Student: The target is an IS66 family transposase from Lacrimispora, possibly just one domain: MAKERSDDLKVAGCWSHARRRFAEIVKASEKNGPSTPGQKVAAEAVKRIAAIYHVDHMYEKSSDEERLDHRKNSVKPLVDAYFEWVKEYASKTGLDKSSKLAGALNYSLHQKQFLRVFLEDPEIPLDNNDAERSVR

The starting binder is a nanobody, numbered sequentially: QVQLVESGGGLVQAGGSLRLSCAASGYTDSIFLMGWYRQAPGKERELVAGILIDRGFTYYADSVKGRFTISRDNAKNTVYLQMNSLKPEDTAVYYCAANVLRYEVKEYWGQGTQVTVSS

Tutor: All structures and binding outcomes here are computed estimates, and none has been measured.

Student: Binder Leu33, in CDR1, packs against target His54. What's the effect of leucine 33 to proline on binding?

Tutor: Strongly negative, as predicted. No reliable binding pose emerges. Proline lacks a backbone NH and may distort the strand supporting this contact.

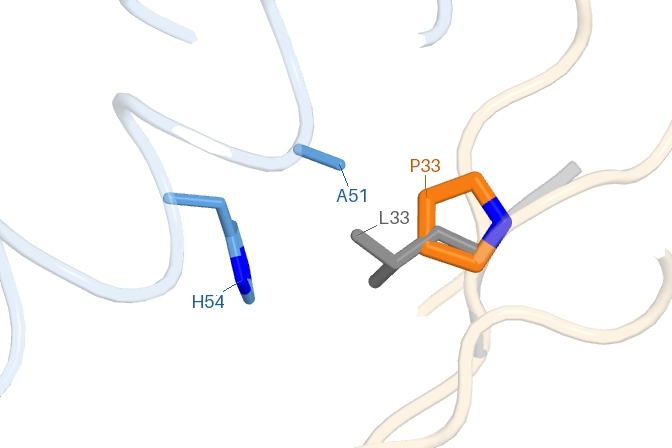
Leucine 33 to proline near target Ala51 and His54, with the old side chain gray, the new orange and target residues blue, as throughout. Dashes in these pictures mark polar contacts in a single prediction; only those that persist from model to model count as bonds in the text.

Student: Binder Tyr59, in CDR2, hydrogen-bonds to target His54 and rests against His54, Val55 and Met58. Does tyrosine 59 to glutamine, with leucine 33 to valine, improve or spoil binding?

Tutor: It is predicted to spoil it badly, leaving no convincing pose. Both mutations shrink side chains touching target His54, so either could be responsible.

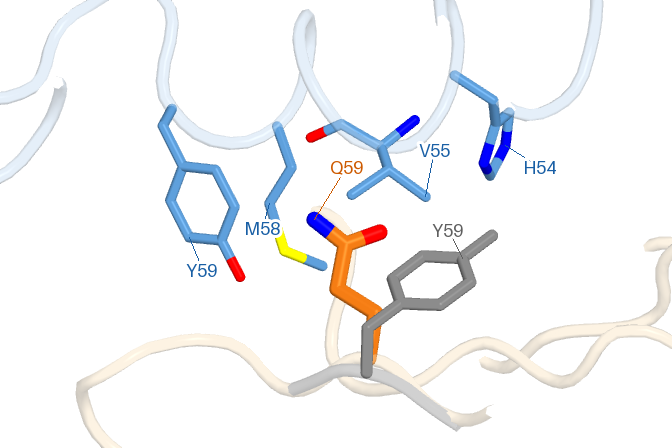
Tyrosine 59 to glutamine near target His54, Val55, Met58 and Tyr59.

Student: In CDR3, Leu101 touches target Ala43, Val46 and Lys47, and Tyr103 touches target Glu30. Are leucine 101 to methionine and tyrosine 103 to methionine worth it?

Tutor: Probably, yes. A gain is predicted, making this the baseline. Met101 adds target Val26 to its contacts, while Met103 meets target Lys27, Glu30 and Gly33. Flexible chains may fit this surface better, though their contributions can't be separated.

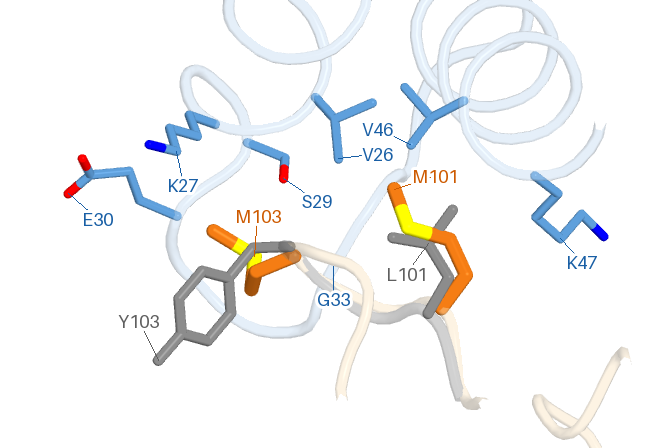
Methionines at 101 and 103 near target Val26, Lys27, Glu30, Val46 and Lys47.

Student: Given those contacts, does methionine 103 to glycine weaken binding?

Tutor: Yes, sharply, in the prediction. Glycine only grazes target Val26, Lys27, Ser29 and Glu30. Losing the side chain probably costs packing and loosens the loop.

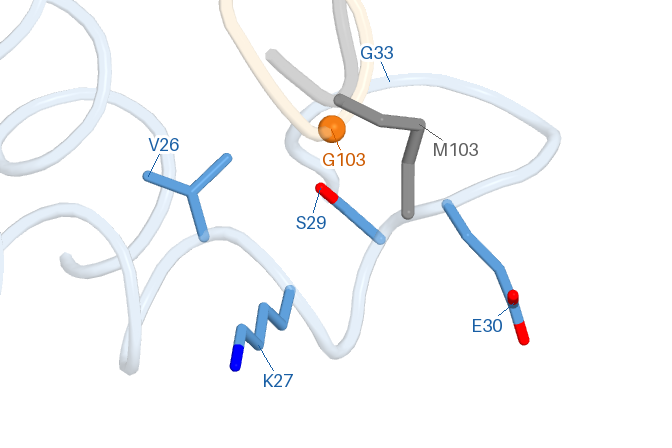
Methionine 103 to glycine near target Val26, Lys27 and Glu30.

Student: Glu107, in CDR3, has no lasting target contact. What's the effect of glutamate 107 to arginine?

Tutor: Positive, by prediction, so it joins the baseline. Arg107 only brushes target His54, and binder Tyr60 picks up a backbone hydrogen bond to target Tyr59. The charge reversal may act indirectly.

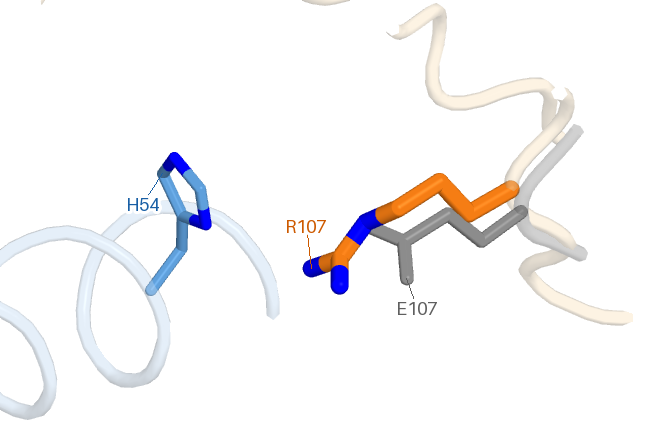
Glutamate 107 to arginine near target His54.

Student: Asn99, also in CDR3, lightly touches target His54. Does asparagine 99 to aspartate help or hurt?

Tutor: It seems to do neither in the prediction, so the baseline stands. Asp99 makes no persistent contact, while binder Arg107 gains a hydrogen bond to target His54.

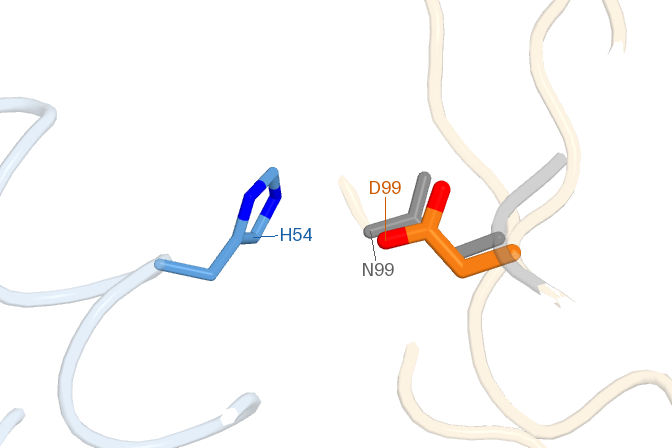
Asparagine 99 to aspartate near target His54.

Student: Neither Gly50 nor Ile53, in CDR2, steadily touches the target. Are glycine 50 to leucine and isoleucine 53 to leucine worth trying?

Tutor: Probably not; predicted binding falls steeply. The pose shifts, with Leu50 skimming target Leu78 and Leu53 making no stable contact. Binder Tyr59 loses target His54, and binder Asp62 loses its hydrogen bond to target His70. The added bulk may be hard to accommodate in this setting.

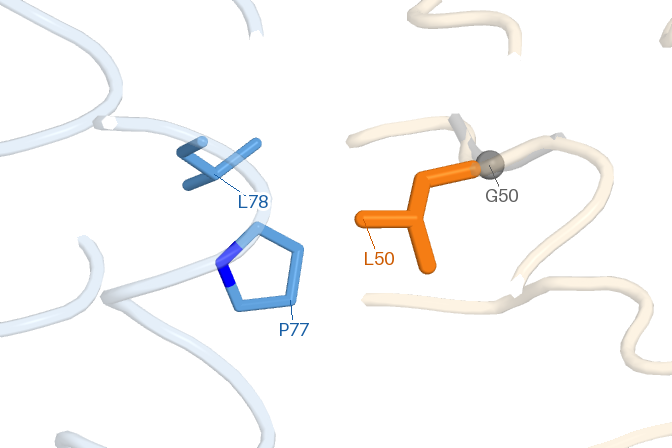
Glycine 50 to leucine near target Pro77 and Leu78.

Student: In this baseline, Met103 rests on target Lys27, and Glu104 has no steady partner. Does methionine 103 to tyrosine, with glutamate 104 to threonine, weaken binding?

Tutor: Yes, a large loss is predicted. Tyr103 lies against target Lys31 instead, and Thr104 finds no partner. The contacts don't readily explain a drop this big.

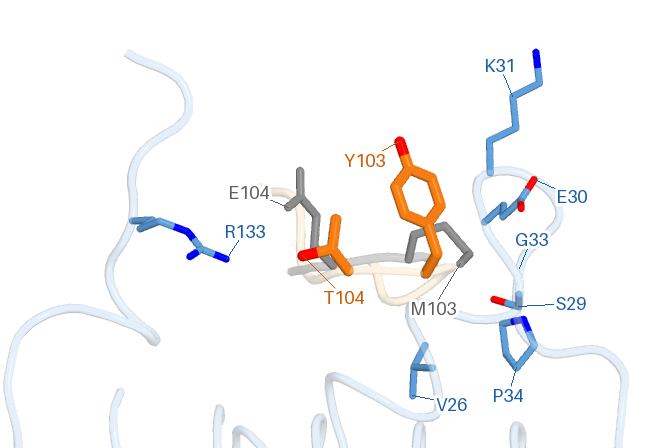
Methionine 103 to tyrosine and glutamate 104 to threonine near target Glu30 and Lys31.

Student: Phe32, in CDR1, packs against target Lys47 and Ala50. What's the effect of phenylalanine 32 to glycine?

Tutor: Strongly negative, with no dependable pose predicted. The ring probably anchors CDR1 by covering the alanine and the lysine's hydrocarbon stem.

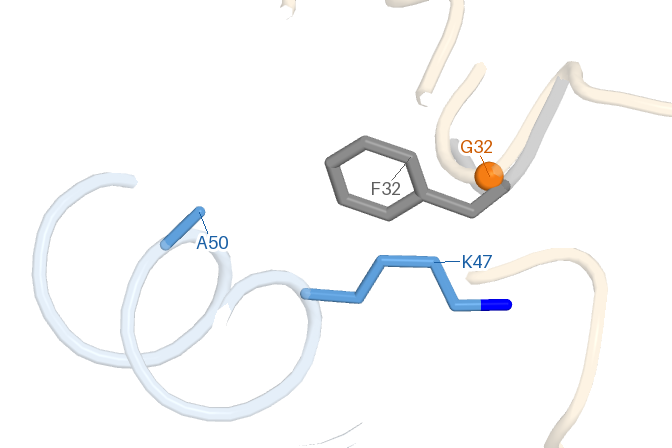
Phenylalanine 32 to glycine near target Lys47 and Ala50.

Student: In CDR2, Leu52 touches target Ala51 and Leu78, and Arg55 sits near the like-charged target Arg48. Do leucine 52 to isoleucine, arginine 55 to tyrosine and glycine 50 to leucine improve or spoil binding?

Tutor: They are predicted to spoil it badly. Ile52 keeps only target Ala51, Tyr55 has no steady contact, and Leu50 grazes target Val55. Binder Tyr59 again loses target His54. Poorer packing may outweigh any relief from repulsion.

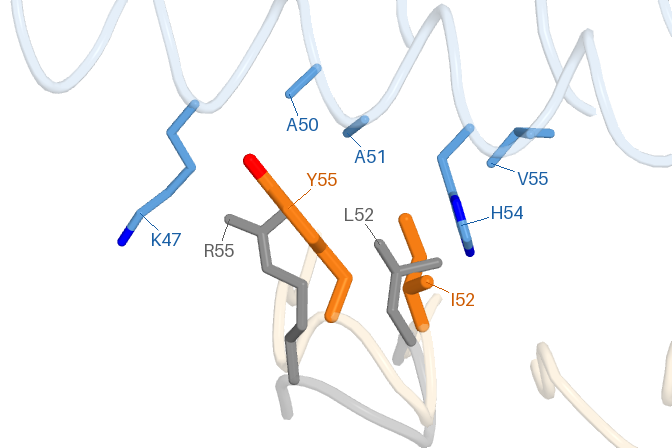
Arginine 55 to tyrosine and leucine 52 to isoleucine near target Lys47, Ala51 and His54.

Student: Binder Phe57 contacts target Ser74 and Leu78, Leu33 target His54, and Met103 target Lys27. Is phenylalanine 57 to threonine worth it, with leucine 33 to isoleucine and methionine 103 to tyrosine?

Tutor: Not for binding; little change is expected, and the baseline stays. Thr57 loses contact, Ile33 touches target Ala51 and His54, and Tyr103 meets target Lys31. Possibly compensating, binder Asp54 forms a salt bridge with target Lys47, Arg55 reaches target Leu78, and Arg107 makes a backbone hydrogen bond with target Arg133.

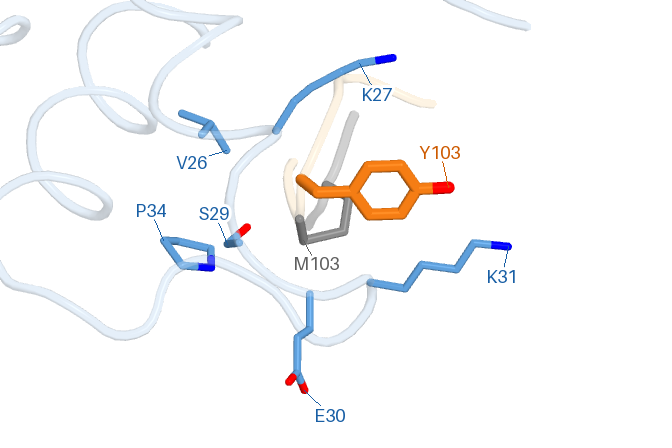
Methionine 103 to tyrosine near target Lys27, Glu30 and Lys31.

Student: Arg102, in CDR3, brushes target Val26 and Pro34, and Arg55 still neighbors target Arg48. Does arginine 102 to methionine, with arginine 55 to tyrosine, weaken binding?

Tutor: Yes, predicted binding drops. Met102 makes only glancing contacts, now including target Lys31 and Gly33. Tyr55 hydrogen-bonds to target Arg48 and binder Asp54 pairs with target Lys47, so the contacts leave the loss unexplained.

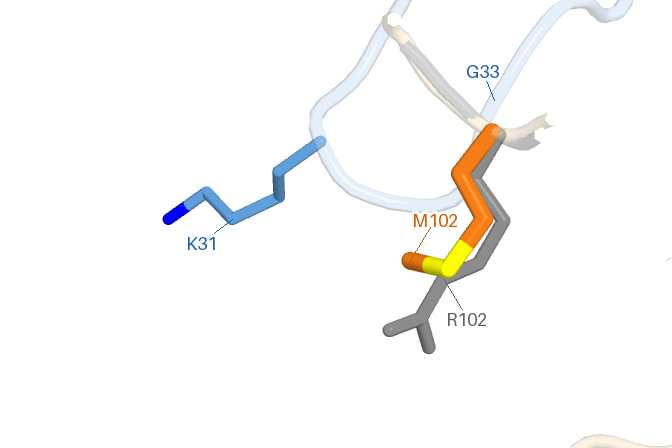
Arginine 102 to methionine near target Lys31 and Gly33.

Student: What's the effect of arginine 55 to tyrosine with glutamate 104 to threonine, at that partnerless position?

Tutor: Negative, in the prediction. Tyr55 hydrogen-bonds to target Arg48 and packs against it and Leu78, and the Asp54 salt bridge appears again. Thr104 stays unengaged. Extra contacts evidently don't guarantee a gain.

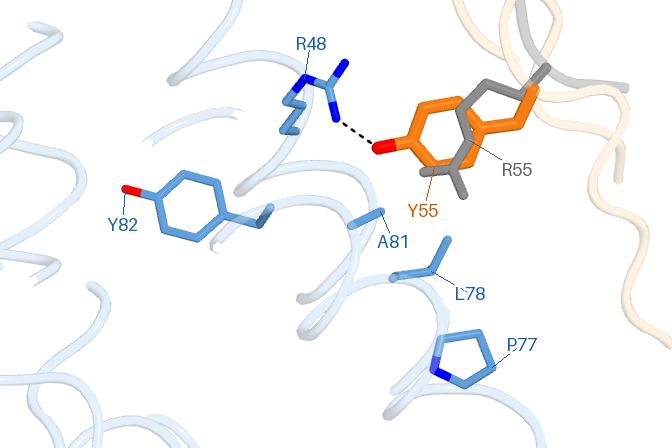
Arginine 55 to tyrosine near target Arg48 and Leu78.

Student: Gly50 has no steady contact, Asn99 grazes target His54, and Met103 touches target Lys27. Do glycine 50 to leucine, asparagine 99 to aspartate and methionine 103 to tyrosine help or hurt?

Tutor: They are predicted to help, and become the baseline. Leu50 packs against target His54 and Asp99 hydrogen-bonds to it, while Tyr103 covers target Lys27 and Glu30. Binder Tyr59 trades target His54 for Ser74, and Phe57 loosens from target Leu78. Binder Asp54 pairs with target Lys47, and Arg102 bonds to target Lys31's backbone. Each mutation appeared earlier without a gain, so the combination probably matters.

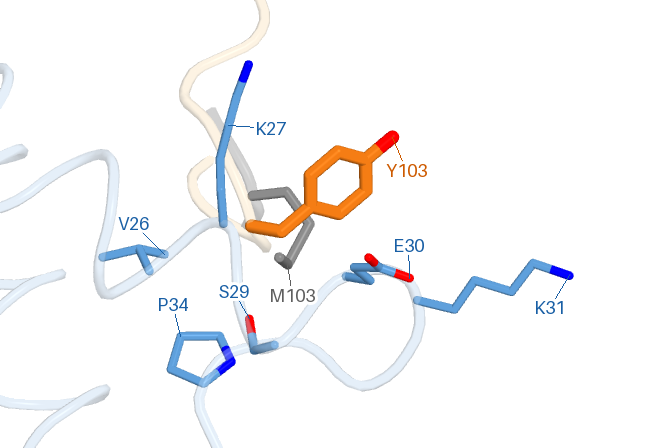
Methionine 103 to tyrosine near target Lys27, Glu30 and Lys31.

Student: Binder Tyr59 now touches target Val55, Met58 and Ser74, with Leu33 still on target His54. Is tyrosine 59 to serine, with leucine 33 to proline, worth it?

Tutor: Probably not; predicted binding collapses, with no credible pose. Proline alone did that earlier, so serine's effect is unclear.

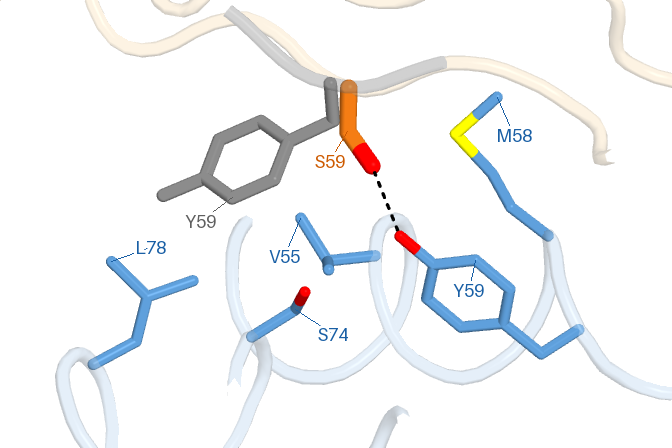
Tyrosine 59 to serine near target Val55, Met58 and Ser74.

Student: Leu50 sits on target His54, and Glu104 now forms a salt bridge with target Lys27. Does leucine 50 to asparagine, with glutamate 104 to phenylalanine, weaken binding?

Tutor: Yes, severely; no trustworthy pose is predicted. One mutation makes a packing residue polar and the other removes a paired charge, and either might be costly.

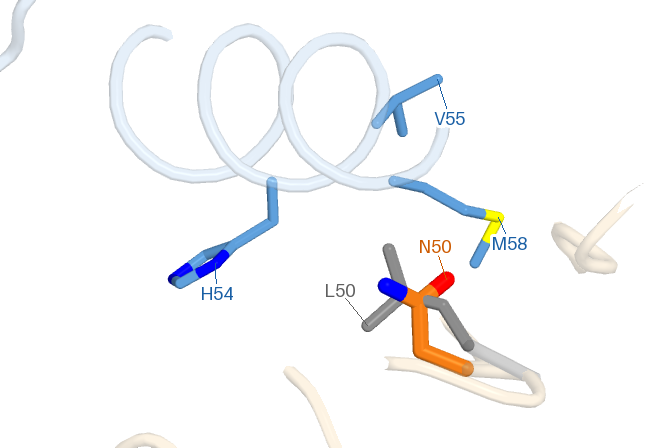
Leucine 50 to asparagine near target His54, Val55 and Met58.

Student: Phe32 covers target Lys47 and Ala50, Phe57 skims target Leu78, and Glu104 pairs with target Lys27. What's the effect of phenylalanine 32 to valine, phenylalanine 57 to tryptophan and glutamate 104 to serine?

Tutor: Strongly negative, as predicted. The binder docks differently, with Val32 on target Met58, Trp57 on target Ala51, and Ser104 just reaching target Glu66. Losing the ring at 32 or the salt bridge may unseat it.

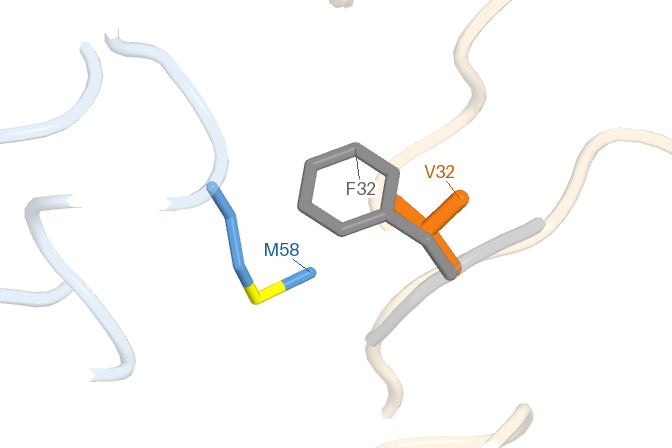
Phenylalanine 32 to valine near target Met58.

Student: Which design comes out best, and what does this target want?

Tutor: The best carries Leu50, Asp99, Met101 and Arg107, with Tyr103 restored. It has a confidently modelled interface and far better predicted binding than the start: QVQLVESGGGLVQAGGSLRLSCAASGYTDSIFLMGWYRQAPGKERELVALILIDRGFTYYADSVKGRFTISRDNAKNTVYLQMNSLKPEDTAVYYCAADVMRYEVKRYWGQGTQVTVSS

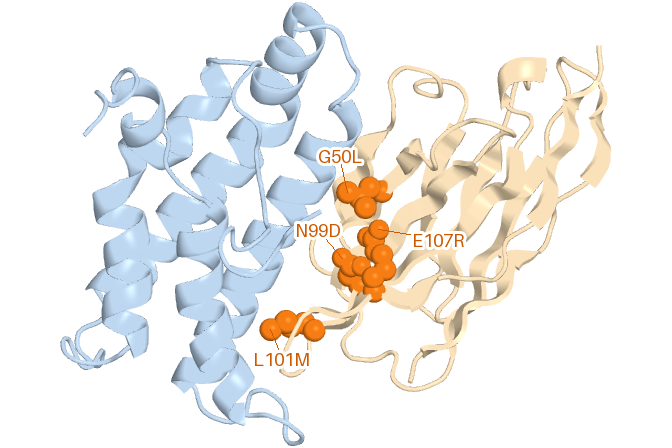
The final complex, with the target pale blue, the binder pale orange and side chains differing from the start as orange spheres.

Tutor: The predictions favor surrounding target His54 with aliphatic side chains at binder 33 and 50, together with a hydrogen-bonding aspartate at 99. They favor aromatic rings at 32, over target Lys47 and Ala50, and at 59, over target Val55 and Met58. In CDR3, they favor methionine at 101 against target Val26 and Val46, a substantial side chain at 103, and arginine over glutamate at 107. Binder Glu44, Asp54 and Glu104 pair with target Lys61, Lys47 and Lys27.

They argue against proline at 33 and glycine at 32 or 103. Every mutant replacing Arg55 or Glu104 also fares worse, though neither is changed alone, and Leu50 is favored only alongside Asp99 and Tyr103.